Redesigning a Nanobody Against a Response Regulator

The target is a response regulator from Ignavibacteria.

Target sequence: MNILIVDDNVNVRHMIKEMLADFVNEIYECSDGLSAVEFYQKYQPDVVLMDIKMKKLNGLLATERIMRIDAKAKVIIVSNYDDDFMRTETKRIGAIQYFKKEDIHKLPEYIKVISKN

Starting nanobody sequence: EVQLQESGGGLVQAGGSLRLSCAASGSTSSIASYGWYRQAPGKQREVVAVIMYYGGPSYVDSVKGRFTISRDNAKNTVYLQMNSLKPEDTAVYYCNVALDGEVLEGEWGKGTLVTVSS

Predicted starting complex, target first:
Amino acid sequence: MNILIVDDNVNVRHMIKEMLADFVNEIYECSDGLSAVEFYQKYQPDVVLMDIKMKKLNGLLATERIMRIDAKAKVIIVSNYDDDFMRTETKRIGAIQYFKKEDIHKLPEYIKVISKN
Amino acid sequence: EVQLQESGGGLVQAGGSLRLSCAASGSTSSIASYGWYRQAPGKQREVVAVIMYYGGPSYVDSVKGRFTISRDNAKNTVYLQMNSLKPEDTAVYYCNVALDGEVLEGEWGKGTLVTVSS
């Protein structure tokens, strides 16, 4: 399984990488939504972990673009935002799950479940 | 530019406690998060705990329940309270500050040595 992490926060990316290191093949990283779309096309990751608040292109817009490129894309939103609007928008654009950054300790189990396909 | 100063390392018996501090100075208005990392002899540097400038902490499993990361935003300072220390916690501990925006790499401190004797 190959993963793309999209977050402009290096400490968050390092923590996610540490949590996933034992069971993923490759981890790609970038720090903005435009790069996320480019890296998705280039590397064809199995899962995208997408922050919302970023420079150049926010994560919701980046997710919409990725879903247009590949309707089967598996995008998980990982963000500090946690309100009903953001959760509703996450569903509307077709992301498969939403995690608060304080809940990233739940990512490994979720990813293992979805990787069985 | 952000400058980082770690302190609080030292020698402690197994089961003991230490509190690390890291003060950030310089261009600190865009700090987005803090991280504590460690590097044991012969090993790669690894993340230990992170905390968002606005938000909660996260920990690696090996320190969960024993270590607590906290911050004082008014002082631009991050802390690591290390309890129930084990010899395998022996390492040089580094703090990292990530700024809001476009940087892929944060700013690193020089490190502080923690030695836990059995």

Both the structures and the effect of every sequence change come from a structure prediction model's confidence in the interface, not from measurement.

Design 1. The replacement was M52->L, in CDR2, with residues counted sequentially along each chain. In the starting nanobody, M52 lay against V12 and K101 of the target. Predicted affinity was lower, so the starting sequence remained the running best. The model gave no dependable placement for L52, so its contacts are unknown. Both side chains are nonpolar; leucine's shorter, branched shape may have suited this spot less well than methionine's flexible chain.

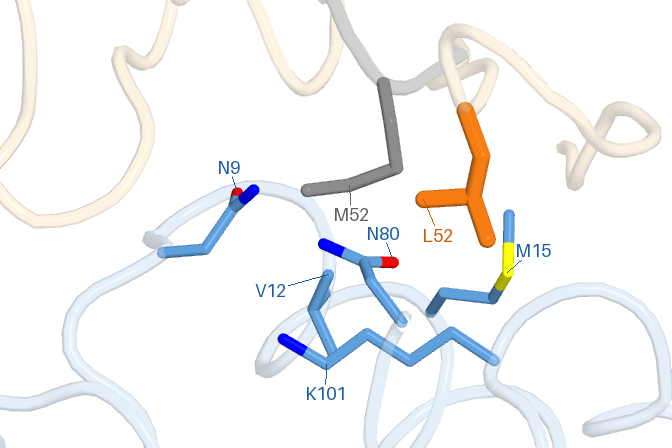
Binder M52->L beside target residues V12, N80 and K101, with the old side chain in gray, the new one in orange and the target in blue. Only one of the repeated predictions is pictured each time, with dashes for its possible hydrogen bonds; the text follows the consensus of the predictions, so the two can differ.

Design 2. In CDR3, the replacement was A98->I. A98 was a small residue that only grazed N9, V10 and N11 of the target. The change gave a lower predicted affinity and was not kept. I98 could not be placed with confidence. Isoleucine is much bulkier than alanine, and crowding is a plausible reason, though no contacts were available to confirm it.

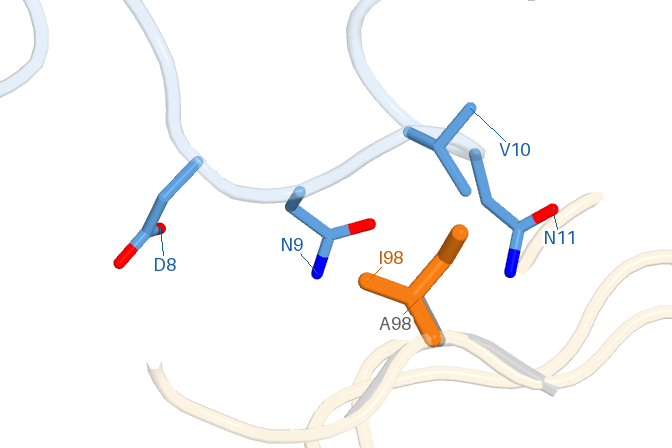
Binder A98->I near target residues N9, V10 and N11, with the variant laid onto the earlier design's pose.

Design 3. The same CDR3 position was given a smaller branched side chain, A98->V, where alanine had made only light contact with the target's N9, V10 and N11. Predicted affinity was lower, and A98 stayed in the running best. V98 had no reliable modelled position either. Valine is smaller than isoleucine but still larger than alanine, so the result is compatible with limited room here.

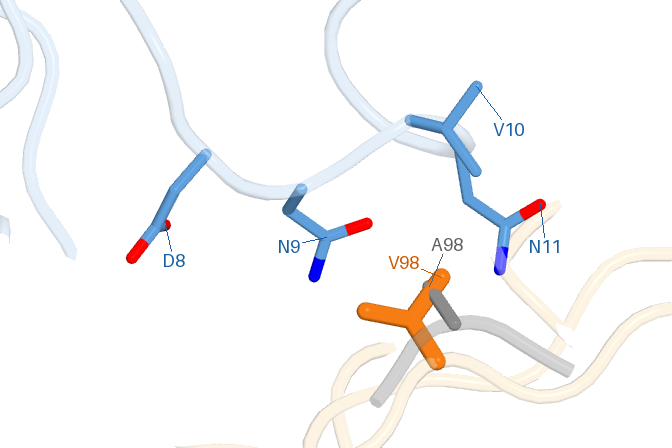
Binder A98->V near target residues N9, V10 and N11.

Design 4. This replacement, A98->Q, put a longer, polar side chain at the position that skimmed N9, V10 and N11 of the target. The model again returned a lower predicted affinity, and the running best did not change. The pose of Q98 was uncertain. Since glutamine is polar while isoleucine and valine are not, the trait shared by the three is size, which makes bulk the likelier problem.

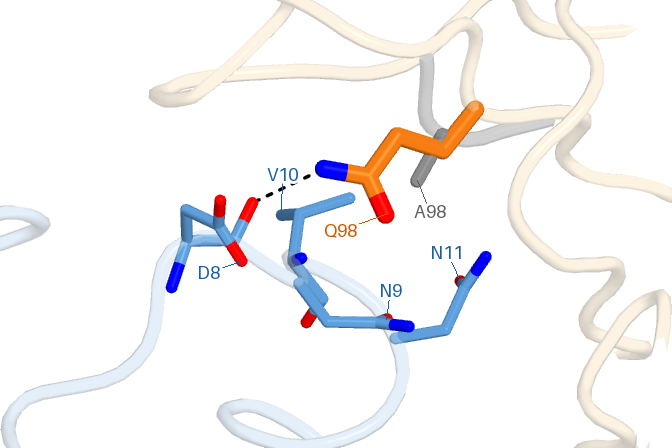
Binder A98->Q near target residues N9, V10 and N11.

Design 5. The replacement was S58->M, toward the end of CDR2. S58, short and polar, rested against M15 and I104 of the target. Predicted affinity was much higher, and S58->M was carried forward. M58 kept both of those neighbors and added K101. Nearby, the backbone of binder Y54 gained a hydrogen bond to the target's N80, while M52 gave up its contact with K101. A likely reason is that methionine's longer nonpolar chain covered more of the nonpolar surface offered by M15 and I104.

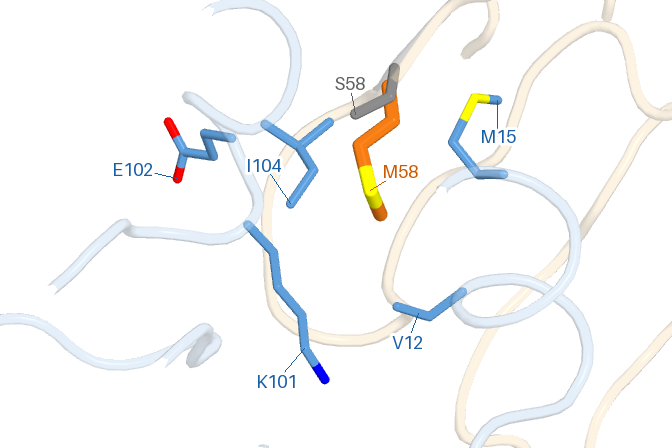
Binder S58->M near target residues M15, K101 and I104.

Design 6. Also in CDR2, the replacement was Y54->N. In the running best, the backbone of Y54 made a hydrogen bond to the target's N80. Predicted affinity was essentially unchanged, and Y54 was retained. N54 stayed near N80 but made only slight contact, without the hydrogen bond. The tyrosine side chain had not been credited with a contact of its own, which may be why losing it mattered little.

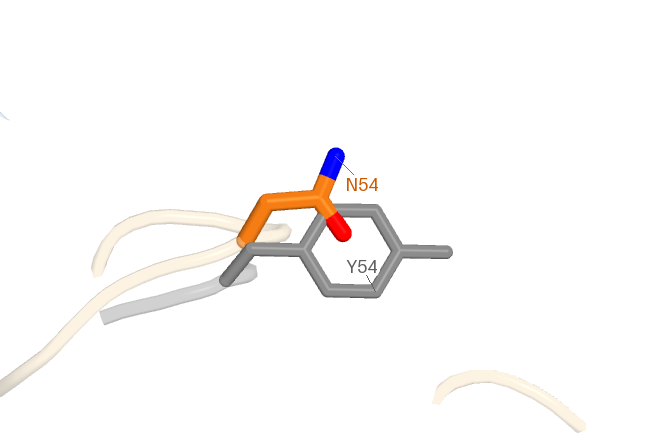
Binder Y54->N, with no target residue close enough to be drawn.

Design 7. The replacement was M58->Y, at the CDR2 position where methionine lay against M15, K101 and I104 of the target. Predicted affinity was much lower, so M58 was kept. Y58 had no trustworthy placement. Tyrosine is large too, but its ring is rigid and carries a polar hydroxyl; it probably could not follow this surface as a flexible methionine can.

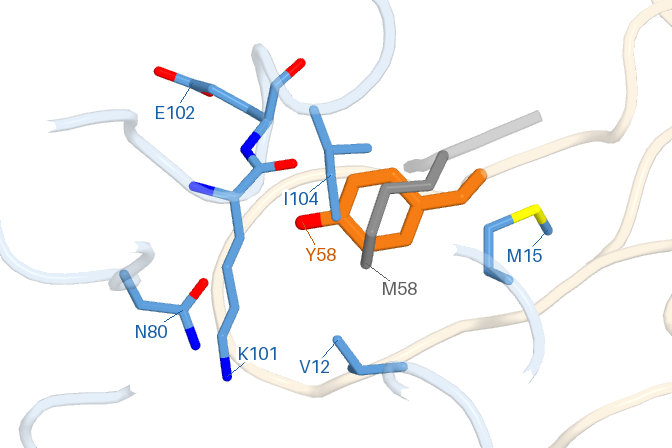
Binder M58->Y near target residues M15, K101 and I104.

Design 8. One position earlier in CDR2, the replacement was P57->A. P57 sat at the edge of the interface, in slight contact with the target's E102. There was no real change in predicted affinity, and the running best kept its proline. A57 touched E102 just as lightly. With so little contact before or after, this side chain probably contributed little.

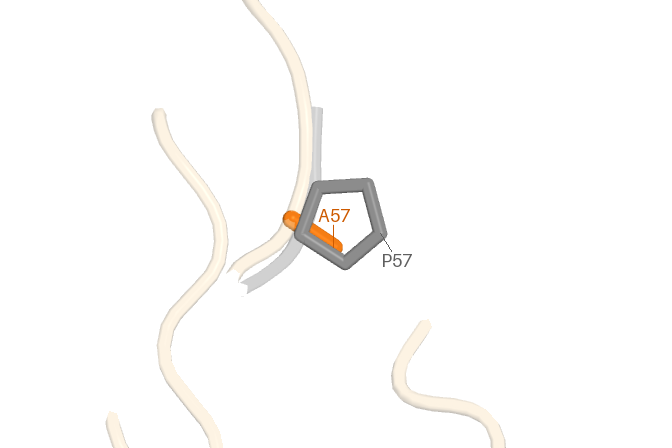
Binder P57->A, with no target residue close enough to be drawn.

Design 9. Three replacements were made together: G35->Y in CDR1, V50->S in CDR2 and V103->T in CDR3. G35 lightly touched the target's N11, V50 lay against N11 and M15, and V103 brushed S31. Predicted affinity was much lower, and none of the three was kept. No new side chain had a confident position. The set swapped a nonpolar contact at V50 for a small polar residue and added bulk at G35; either could have hurt, but the trial cannot separate them.

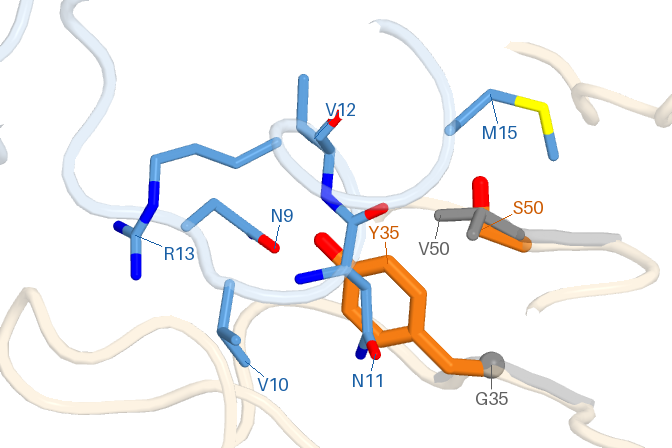
Binder G35->Y and V50->S near target residues N11 and M15, with the variant laid onto the earlier design's pose.

Design 10. This design combined Y34->W and G35->P in CDR1 with G101->K in CDR3. Y34 and G35 both lightly touched N11 of the target, and G101 came near K55. The combination had a much lower predicted affinity and was set aside. None of the new residues was placed reliably. Lysine at 101 would bring a positive charge toward the target's positively charged K55, a possible source of repulsion, but the other two changes may be just as responsible.

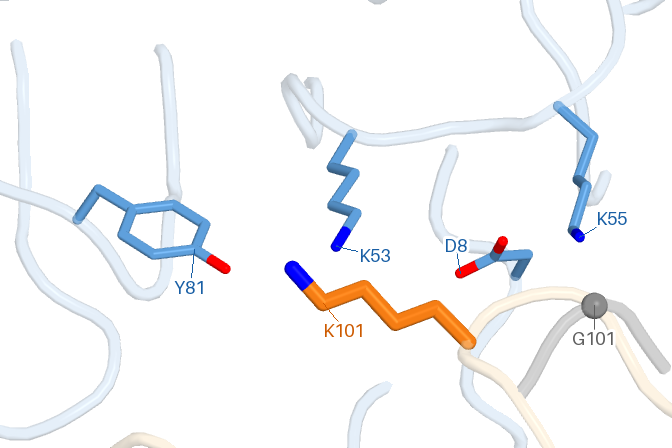
Binder G101->K near target residues D8, K53 and K55, with the variant laid onto the earlier design's pose.

Design 11. The replacement was E105->M, in CDR3. E105 was negatively charged and made only slight contact with the target's V10. Predicted affinity was higher, and E105->M joined S58->M in the running best. M105 settled firmly against V10, although binder N96 lost its hydrogen bond to N11. A nonpolar side chain is a more natural partner for valine than a charged one, which probably explains the gain.

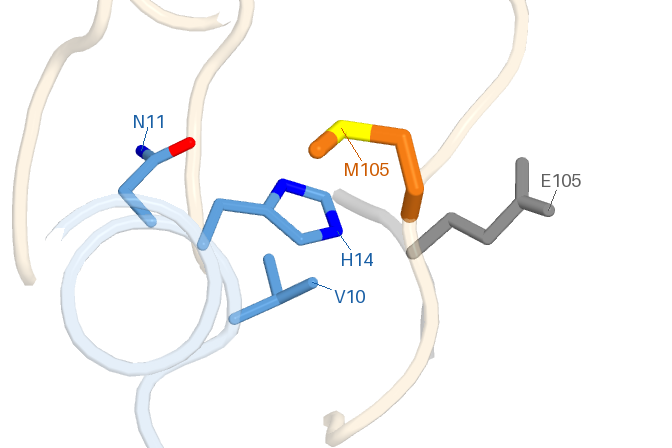
Binder E105->M near target residues V10, N11 and H14.

Design 12. The replacement was G35->F, a single change in CDR1, at a glycine that lightly touched N11 of the target. Predicted affinity was much lower, and G35 stayed. F35 could not be positioned with confidence. Glycine has no side chain to speak of, so a large aromatic ring here may simply have lacked space.

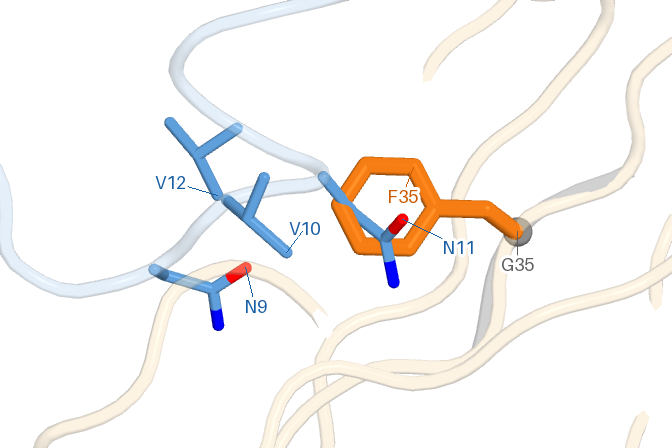
Binder G35->F near target residues N9, V10 and N11, with the variant laid onto the earlier design's pose.

Design 13. In CDR3, the replacement was G101->P, made alone. G101 made slight contact with the target's K55. The result was a much lower predicted affinity, and glycine was kept. P101 did lie against D8, and binder K64 gained a contact with H105, but V103 lost both its backbone hydrogen bond to R13 and its contact with S31. Proline is far more rigid than glycine, so it may have disturbed the loop that carries V103.

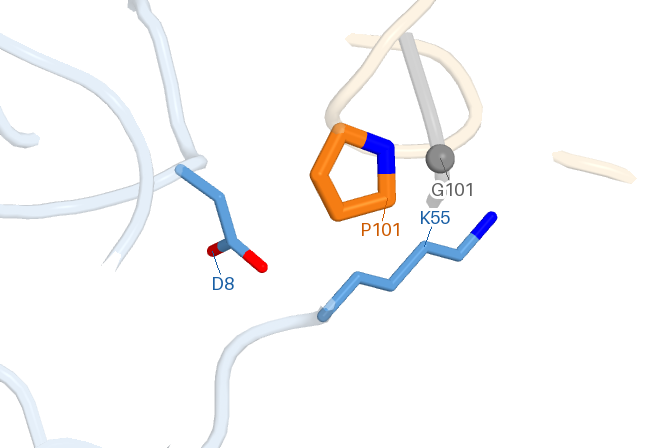
Binder G101->P near target residues D8 and K55.

Design 14. Three replacements came together: Y34->F in CDR1, and G101->Y and M105->R in CDR3. Y34 lightly touched the target's N11, G101 came near K55, and M105 rested against V10. Predicted affinity was much lower, and the running best was unchanged. F34 still grazed N11, Y101 found no steady partner, and R105 only skimmed V10. N96 regained its hydrogen bond to N11, and D100 moved away from the like-charged D8. A charged arginine suits V10 less well than methionine, but the loss cannot be pinned on any one change.

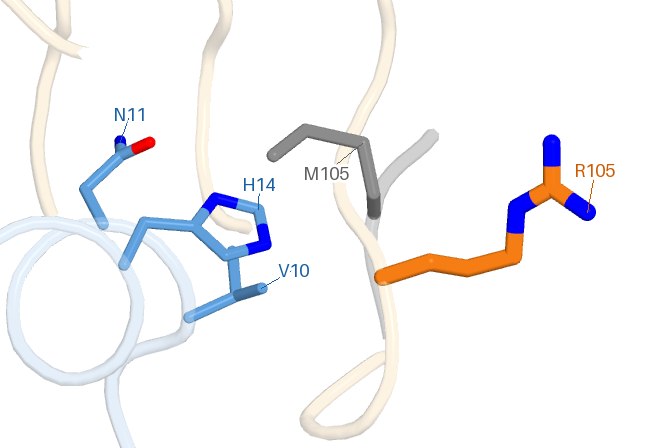
Binder M105->R near target residues V10, N11 and H14.

Design 15. The replacements were S33->A in CDR1 with G101->L and V103->T in CDR3. S33 hydrogen-bonded to N9 and N11 of the target; G101 lay near K55; V103 rested against D8 and S31, and its backbone hydrogen-bonded to R13. Predicted affinity was much lower, and all three original residues stayed. The new residues had no dependable pose. Alanine cannot make serine's side-chain hydrogen bonds, which may be part of the cause, but the other two changes confound it.

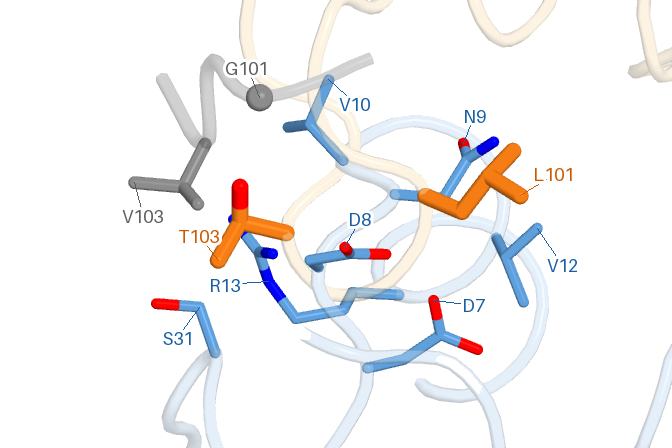
Binder G101->L and V103->T near target residues D8, R13 and S31, with the variant laid onto the earlier design's pose.

Design 16. The replacements were A32->L in CDR1, Y54->E in CDR2 and V97->L in CDR3. A32 lightly touched the target's N9, the backbone of Y54 hydrogen-bonded to N80, and V97 grazed N11. Predicted affinity was higher, and all three were carried forward. L32 now lay against D8 and N9, E54 kept the backbone hydrogen bond, and L97 lightly touched V10 and N11. The backbone of S33 gained a hydrogen bond to N11, and A98 sat more firmly against N9 and N11, while M52 lost V12. Leucine's greater size at 32 may have helped, but the three effects were not separated.

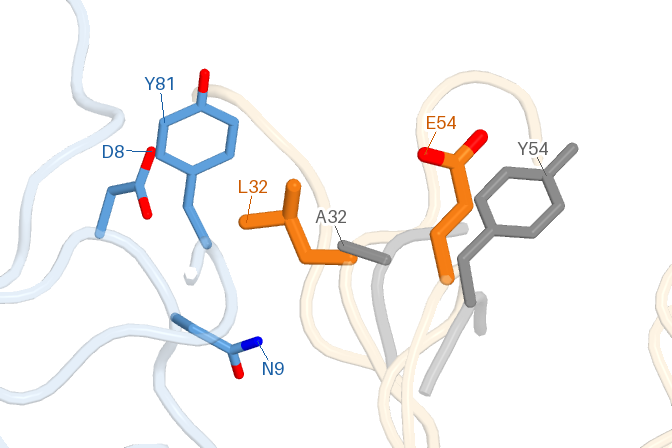
Binder A32->L and Y54->E near target residues D8, N9 and Y81.

This last design was the overall best, with a much higher predicted affinity than the start. It carries A32->L, Y54->E, S58->M, V97->L and E105->M.

Final nanobody sequence: EVQLQESGGGLVQAGGSLRLSCAASGSTSSILSYGWYRQAPGKQREVVAVIMYEGGPMYVDSVKGRFTISRDNAKNTVYLQMNSLKPEDTAVYYCNLALDGEVLMGEWGKGTLVTVSS

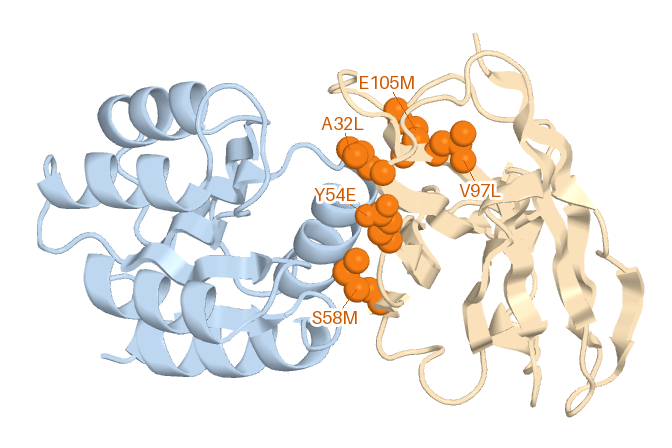
The whole final complex, with the target in pale blue, the binder in pale orange and the side chains that differ from the start as orange spheres.

What does this target want from a binder? The predictions favor a long, flexible, nonpolar side chain at 58, against M15, K101 and I104 of the target; serine and tyrosine both fared worse than methionine. They also favor methionine at 105, facing V10, over a charged residue, though arginine was tried only in company. At 52, methionine was preferred to leucine. Position 98 favored small alanine over three larger residues. Glycine was favored at 35 and 101, where phenylalanine and proline, each tested alone, were costly; the other replacements there came in groups. S33, V50 and V103 make contacts that look worth keeping, but they too were changed only in groups. Leucine at 32 and 97 and glutamate at 54 are supported only as a set. Positions 54 and 57 tolerated the single changes tried. Whether any of these nanobodies binds remains to be tested.